# Side-chain substitutions in a minibinder against bacterial DinB

Target, the damage-inducible protein DinB: MSALTETWQIHNRINIYLLDAIEEAHLTDTLSSKGRNVGEQFAHINNVRLMWLKAADASLLEGLPKIEKGNISKENLTDAMNRSAAAIEQLFDRSVDGKIKGFKPHATAFLGYLISHESHHRGQIMLALKQSGHPVSQKVQYGIWEWGVR

Starting design, a 65-residue minibinder: RNYLADIENEDLPDDEKAQRAISMYMAASVAADGDDDGALSEEEEDELEEEVEAFLDRYVARQAR

Predicted complex (target, then binder):
């Protein structure tokens, strides 16, 4: 297993760790600015992964759920994100000369790009929860940084 | 302004156009989730998502030729 693949797997487990800590009822929490709620931000993370997969290797989309607003639940989000993560993992495993079709400059940069985007939304998710009176516990706030454990 | 039409018509490799289209949507979604008064409405974001998906369908079709 490559370091790229392992890093991607750890990152996805961190997103799932956060999702597991969020109560179903709090998926509808929003920022004070409104915008996407918590559940919709997780769905967006998944559905952007599907866009990159389509550009890189559309055959990897077979069987991957796109999460629509009517289907947002912890179960559906967890299943979709683990499946889209497994498909992205295959892109890293199959990359030729460290390249990902549809993304420049290279696979290492693509990994950083995906983590950066999804970590931004994770910050917005935690802020929406906090602003709604439902902050994740201190254990979880620190736990998302414990990449050696997850 | 229709940024996807601008991207599609540029003299760039198709792979670079695909990356710019997805990246533009990611940037728009980040702005909308923040406290940004210039952000797209939820309806505008949904329309943009559909347009990017159609853009990517055309891209995939061109790659098959």
């Amino acid at each position: 297993m490559s370091a790229l693949t392992e890093t991607w797997q750890i990152h996805n487990r961190i997103n799932i760790y956060l999702l597991d800590a969020i109560e179903e009822a709090h998926l509808t929490d929003t920022l004070s600015s409104k915008g996407r709620n918590v559940g919709e931000q997780f769905a967006h993370i998944n559905n952007v992964r599907l866009m990159w997969l389509k550009a890189a290797d559309a055959s990897l989309l077979e069987g991957l759920p796109k999460i629509e607003k009517g289907n947002i639940s912890k179960e559906n989000l967890t299943d979709a994100m683990n499946r889209s993560a497994a498909a992205i993992e295959q892109l890293f495993d199959r990359s030729v000369d460290g390249k990902i079709k549809g993304f420049k400059p290279h696979a290492t940069a693509f990994l950083g790009y995906l983590i950066s985007h999804e970590s931004h939304h994770r910050g917005q998710i935690m802020l929406a929860l906090k602003q709604s009176g439902h902050p994740v516990s201190q254990k979880v706030q620190y736990g998302i940084w414990e990449w050696g454990v997850r | 302004r229709n940024y996807l039409a601008d991207i599609e018509n540029e003299d760039l490799p198709d792979d670079e156009k695909a990356q710019r289209a997805i990246s533009m949507y990611m940037a728009a979604s980040v702005a909308a989730d923040g406290d940004d008064d210039g952000a797209l409405s939820e309806e505008e974001e949904d329309e943009l998502e559909e347009e990017v998906e159609a853009f990517l369908d055309r891209y995939v079709a061109r790659q098959a030729r």

The site on DinB is largely helical. It includes a hydrophobic patch of Val48, Met51 and Trp52, the histidines His44, His117, His120 and His121, and a border rich in lysine and arginine. The binder engages it with its second and third helices. Every structure here, and every gain, loss or lack of change, is a computed estimate rather than a measurement. Each mutant is made from, and compared with, the best design so far, called the parent.

## 1. Tyr59Glu

Binder Tyr59, in helix 3, rests against target Ala55 and hydrogen-bonds to its backbone and to target Lys101. Against DinB, Tyr59Glu makes for an essentially unchanged binder in the prediction, and is not kept. Glutamate finds no lasting partner, while the backbone of binder Val30 gains a hydrogen bond to target Gln124. The tyrosine's contacts appear dispensable.

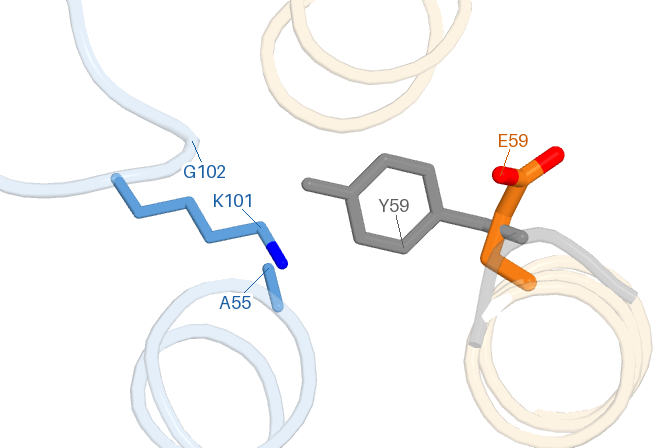
Tyr59Glu near target Ala55, Lys101 and Gly102, with the old side chain gray, the new one orange and target residues blue. Only one of the repeated predictions is pictured each time, with dashes for its possible hydrogen bonds; the description keeps to bonds found in a majority of the models.

## 2. Tyr25Phe

Binder Tyr25, in helix 2, lies against target His44, Val48 and Met51. Of the parent and Tyr25Phe, neither is predicted to bind better, so tyrosine stays. Phenylalanine keeps the same neighbours, although binder Ser29 loses its hydrogen bond to target His44. The ring probably matters more than its hydroxyl.

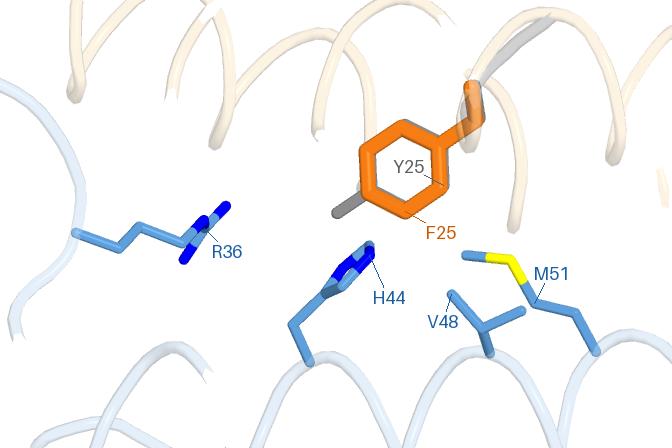
Tyr25Phe with target Arg36, His44, Val48 and Met51.

## 3. Asp33Tyr

Binder Asp33, in the loop between helices 2 and 3, only grazes target Ser33. The computed binding call for Asp33Tyr is a gain, and the mutant becomes the parent. Tyrosine merely brushes target His120, so direct contacts do not explain the result. Removing a charge from this acidic loop, or adding a ring, may help it settle beside the target.

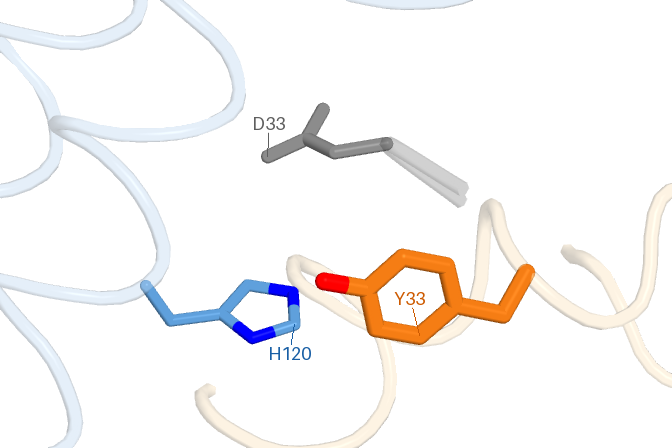
Asp33Tyr near target His120, with the old binder superposed on the new pose.

## 4. Tyr33Phe

Tyr33Phe removes the hydroxyl from the binder loop residue that brushes target His120. Predicted binding stays about the same, and Tyr33 is retained. Phenylalanine makes no persistent contact with DinB, which suggests that the earlier gain depends on neither the hydroxyl nor that light touch.

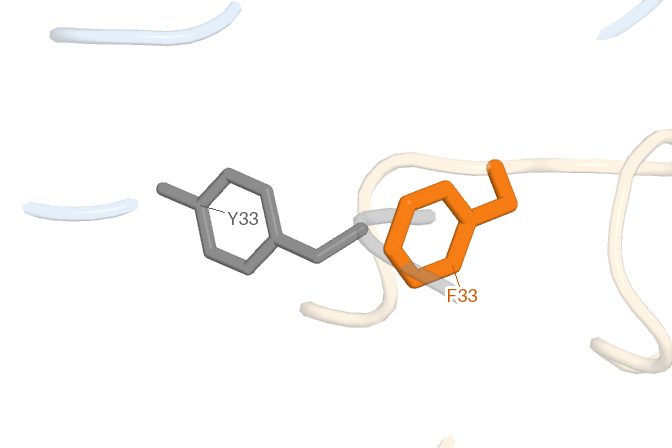
Tyr33Phe, with the old binder superposed on the new pose and no target residue near enough to draw.

## 5. Glu16Asp

Binder Glu16, in helix 2, forms a salt bridge with target Lys104. Between the parent and Glu16Asp, the prediction favors neither, and the parent stands. Aspartate preserves the bridge, presumably because the flexible lysine can reach a shorter acid.

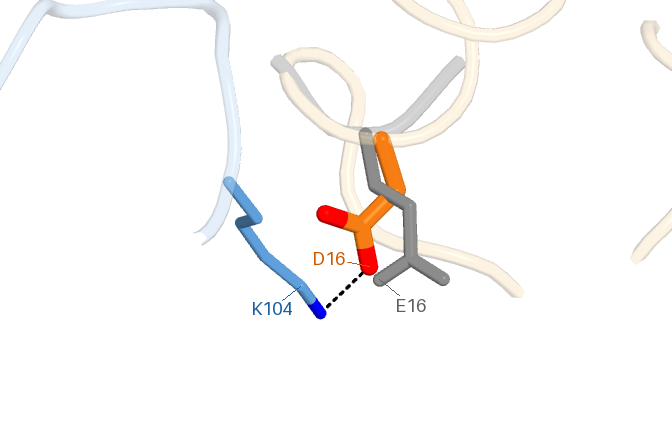
Glu16Asp with target Lys104.

## 6. Gln19Lys + Glu49Gln

Binder Gln19, in helix 2, sits against target Trp52 and Phe103 and hydrogen-bonds to the backbone of target Lys104. Binder Glu49, in helix 3, pairs with target Lys66. The predicted call for Gln19Lys + Glu49Gln is a loss, and both are discarded.

Lys19 keeps the aromatic neighbours but not the hydrogen bond, Gln49 makes only glancing contacts, and binder Glu16 loses its bridge to target Lys104. Both substitutions make the binder more positive beside target lysines, a plausible cost that cannot be assigned to either alone.

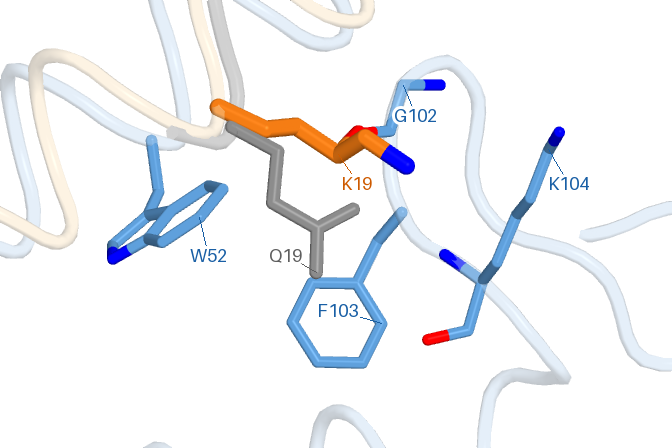
Gln19Lys with target Trp52, Gly102, Phe103 and Lys104.

## 7. Gln63Glu

Binder Gln63, near the end of helix 3, hydrogen-bonds to target Lys101. Gln63Glu yields a binder of about equal predicted strength and is not carried forward. The hydrogen bond becomes a salt bridge, and binder Tyr33 picks up contact with target Gln41. At the edge of an interface, competition from water may leave a charged pair worth little more than a neutral one.

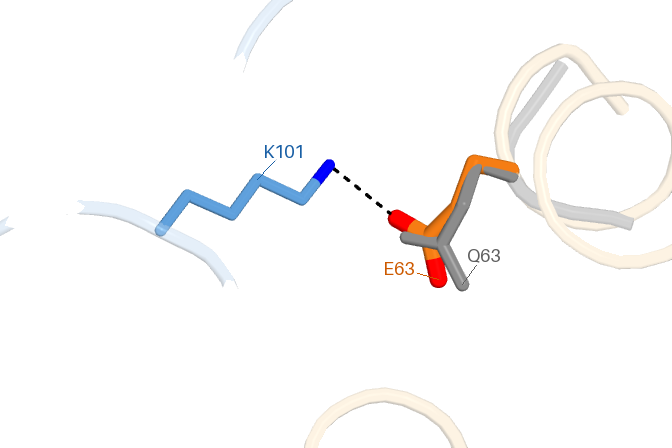
Gln63Glu with target Lys101.

## 8. Leu56Phe

Binder Leu56, in helix 3, nestles against target Met51 and Lys54. Of the parent and Leu56Phe, the parent is predicted to be the better binder by far, and is kept. The mutant cannot be placed reliably on DinB, so its contacts are unknown. A rigid ring may not fit the space that leucine fills.

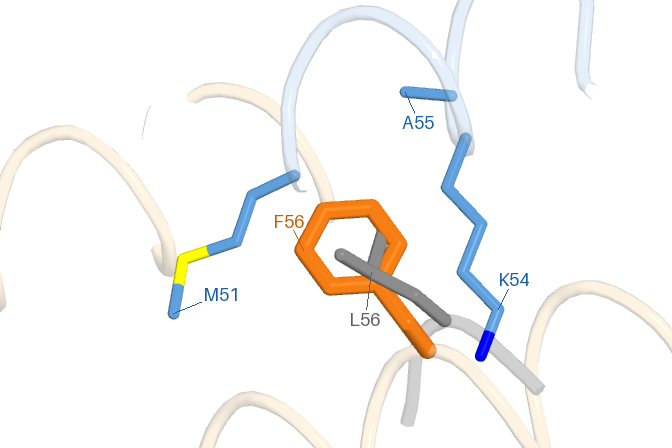
Leu56Phe with target Met51, Lys54 and Ala55.

## 9. Met26Phe + Tyr33His

Binder Met26, in helix 2, reaches target Val48, Trp52, Tyr113 and His117, while the loop residue Tyr33 skims target His120. The computed call for Met26Phe + Tyr33His is a large loss, and neither is adopted.

Phe26 retains only target Tyr113 and His117, and binder Ser29 loses a hydrogen bond to target His121. His33 meets target Gly35, Arg36, Gln41 and Gln124, hydrogen-bonding to the Arg36 backbone. A bulky ring at position 26 could disturb the seating of helix 2, but the two effects are not separated.

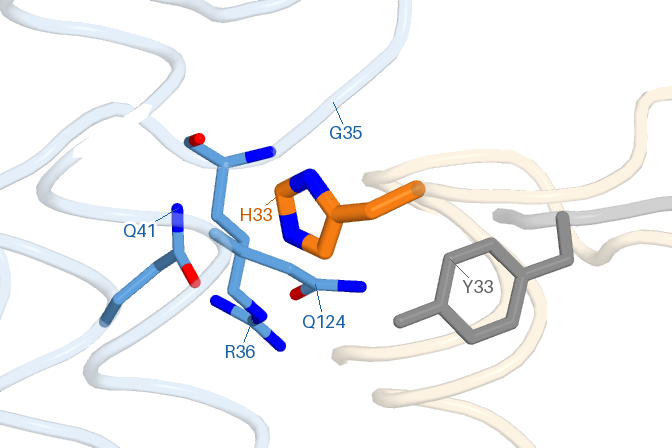
Tyr33His with target Gly35, Arg36, Gln41 and Gln124, the old binder superposed on the new pose.

## 10. Met26Val + Glu42Arg

Binder Met26 spans target Val48, Trp52, Tyr113 and His117. Binder Glu42, in helix 3, bridges to target Lys69 but lies near the like-charged target Glu40. Against DinB, Met26Val + Glu42Arg makes for a better predicted binder, which becomes the parent.

Val26 touches only target His117, so methionine's wider reach is apparently not essential. Arg42 bridges to target Glu40 and leans on target Arg36, despite the positive charges of that residue and Lys69. The gain could come from a more compact residue at 26, the new charge pair, or both.

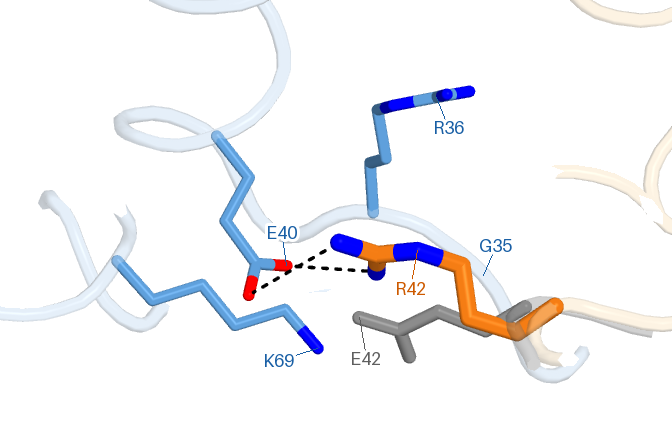
Glu42Arg with target Gly35, Arg36, Glu40 and Lys69.

## 11. Ile22Phe

Binder Ile22, in helix 2, contacts target Met51 and Trp52. Compared with Ile22Phe, the parent is expected to bind far better, so isoleucine remains. No trustworthy arrangement of the complex emerges for the mutant. The likely reason is steric, with the hydrophobic patch leaving too little room for a ring.

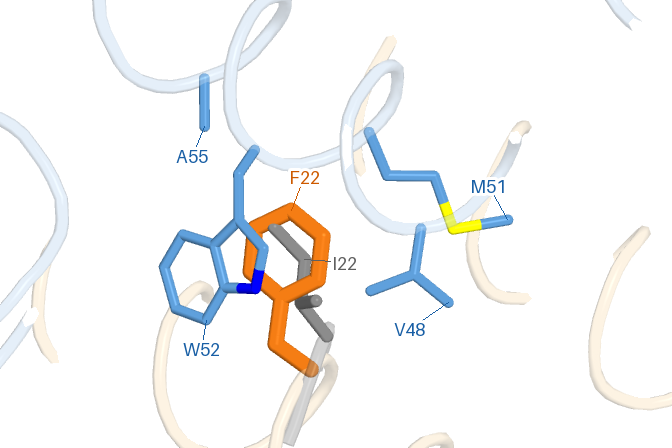
Ile22Phe with target Val48, Met51, Trp52 and Ala55.

## 12. Gly34Asp + Leu56His

Binder Gly34, in the loop, has no lasting contact with DinB, whereas Leu56 lies against target Met51 and Lys54. The predicted call for Gly34Asp + Leu56His is a large loss, and the pair is dropped.

Asp34 also finds no partner. His56 trades leucine's neighbours for target Ala55, while binder Tyr59 loses its bond to the Ala55 backbone and binder Val60 parts from target Ala58. Together with Leu56Phe, this suggests that rings suit position 56 poorly, although replacing a flexible glycine may also cost something.

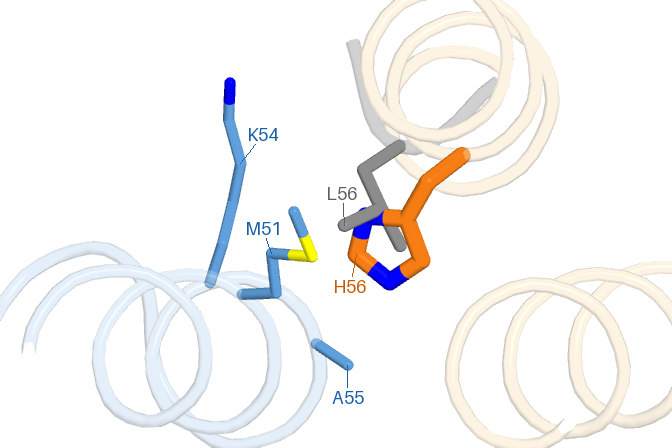
Leu56His with target Met51, Lys54 and Ala55.

## 13. Tyr25Leu + Glu53Asp

In this parent, binder Tyr25 covers target His44, Val48 and Met51 and hydrogen-bonds to target Arg36 and His44. Binder Glu53, in helix 3, pairs with target Lys66. Tyr25Leu + Glu53Asp makes for a worse predicted binder and is set aside.

Leu25 reaches only target Met51, whereas Asp53 keeps its bridge and adds another to target Lys54. Since phenylalanine was tolerated at 25, loss of the broad aromatic face is the likelier cause, though it is not tested alone.

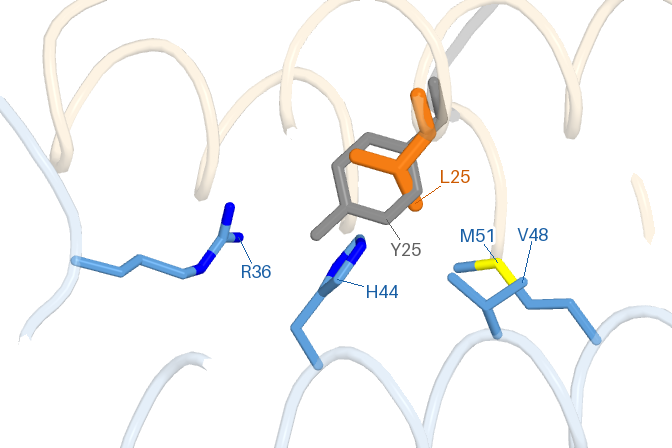
Tyr25Leu with target Arg36, His44, Val48 and Met51.

## 14. Glu16Asp

Glu16Asp is now made in the parent carrying Val26 and Arg42, where binder Glu16 both touches and bridges to target Lys104. Neither version is predicted to be the better binder, and glutamate stays. Aspartate keeps the bridge without the close packing, and binder Asp15 gains a bridge to target Lys101. Side-chain length again seems unimportant here.

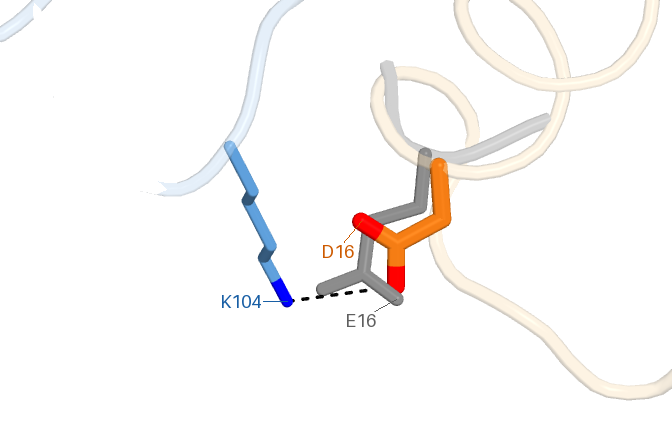
Glu16Asp in the newer parent, with target Lys104.

## 15. Gln19Glu

Binder Gln19 lies against target Trp52 and Phe103 and bonds to the backbone of target Lys104. The computed call for Gln19Glu is no real change, so the parent is retained. Glutamate preserves these contacts and adds target Gly102. Like glutamine, and unlike lysine, it can accept a hydrogen bond, which may explain its tolerance.

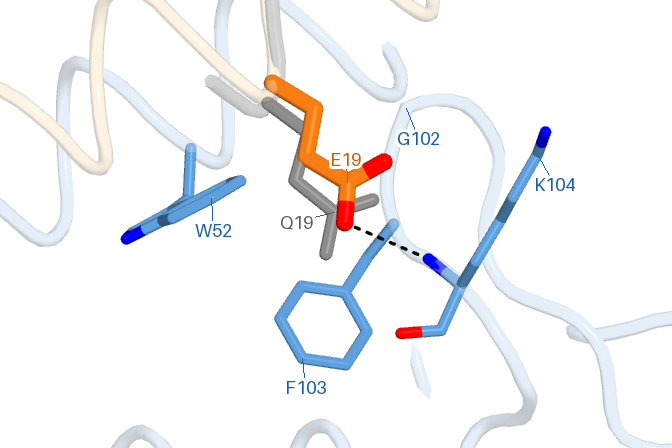
Gln19Glu with target Trp52, Gly102, Phe103 and Lys104.

## 16. Glu49Ala

Binder Glu49 forms a salt bridge with target Lys66. Glu49Ala leaves predicted binding essentially unchanged and is not kept. Alanine gives up the bridge and just grazes target Met51, which binder Glu53 now contacts as well. The bridge appears expendable, perhaps because Glu53 also pairs with that lysine. This points to Lys19 as the likelier problem in Gln19Lys + Glu49Gln, without proving it.

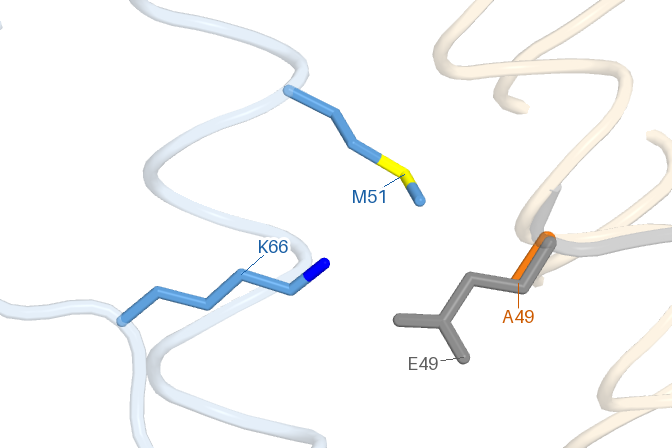
Glu49Ala with target Met51 and Lys66.

## The best design and the preferences of the site

The best design combines Met26Val + Asp33Tyr + Glu42Arg: RNYLADIENEDLPDDEKAQRAISMYVAASVAAYGDDDGALSREEEDELEEEVEAFLDRYVARQAR

It is predicted to bind far better than the starting design, with a confidently modelled interface in which binder Tyr33 rests against target Leu31 and Gln124.

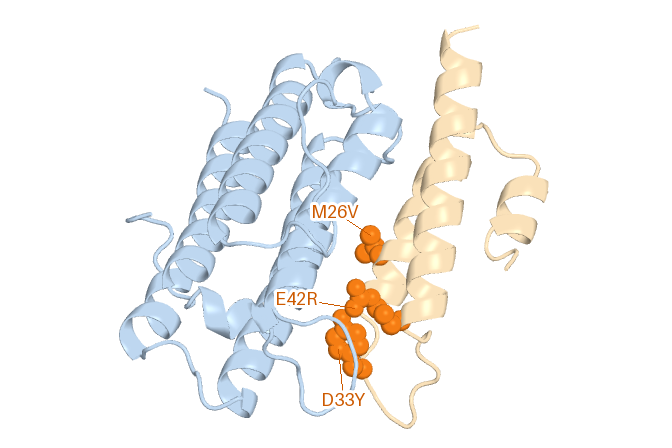
The final complex, with DinB pale blue, the binder pale orange and side chains that differ from the start as orange spheres.

The predictions favor a close-fitting hydrophobic centre around target Met51, carried by binder positions 22, 25 and 56. Isoleucine at 22 and leucine at 56 fare far better than phenylalanine, whereas position 25 appears to want an aromatic ring across target His44 and Val48. Tyrosine or phenylalanine suits loop position 33 better than aspartate. Valine at 26 and arginine at 42, facing target His117 and Glu40 respectively, are favored as a pair.

The polar border is more forgiving. Either acid serves at binder position 16, glutamine or glutamate serves at 19 and 63, and the contacts of Glu49 or Tyr59 can be given up individually. The predictions argue against rings at 22 and 56. More tentatively, because these changes came in pairs, they also disfavor phenylalanine at 26, leucine at 25 and a positive charge at 19 beside target Lys104.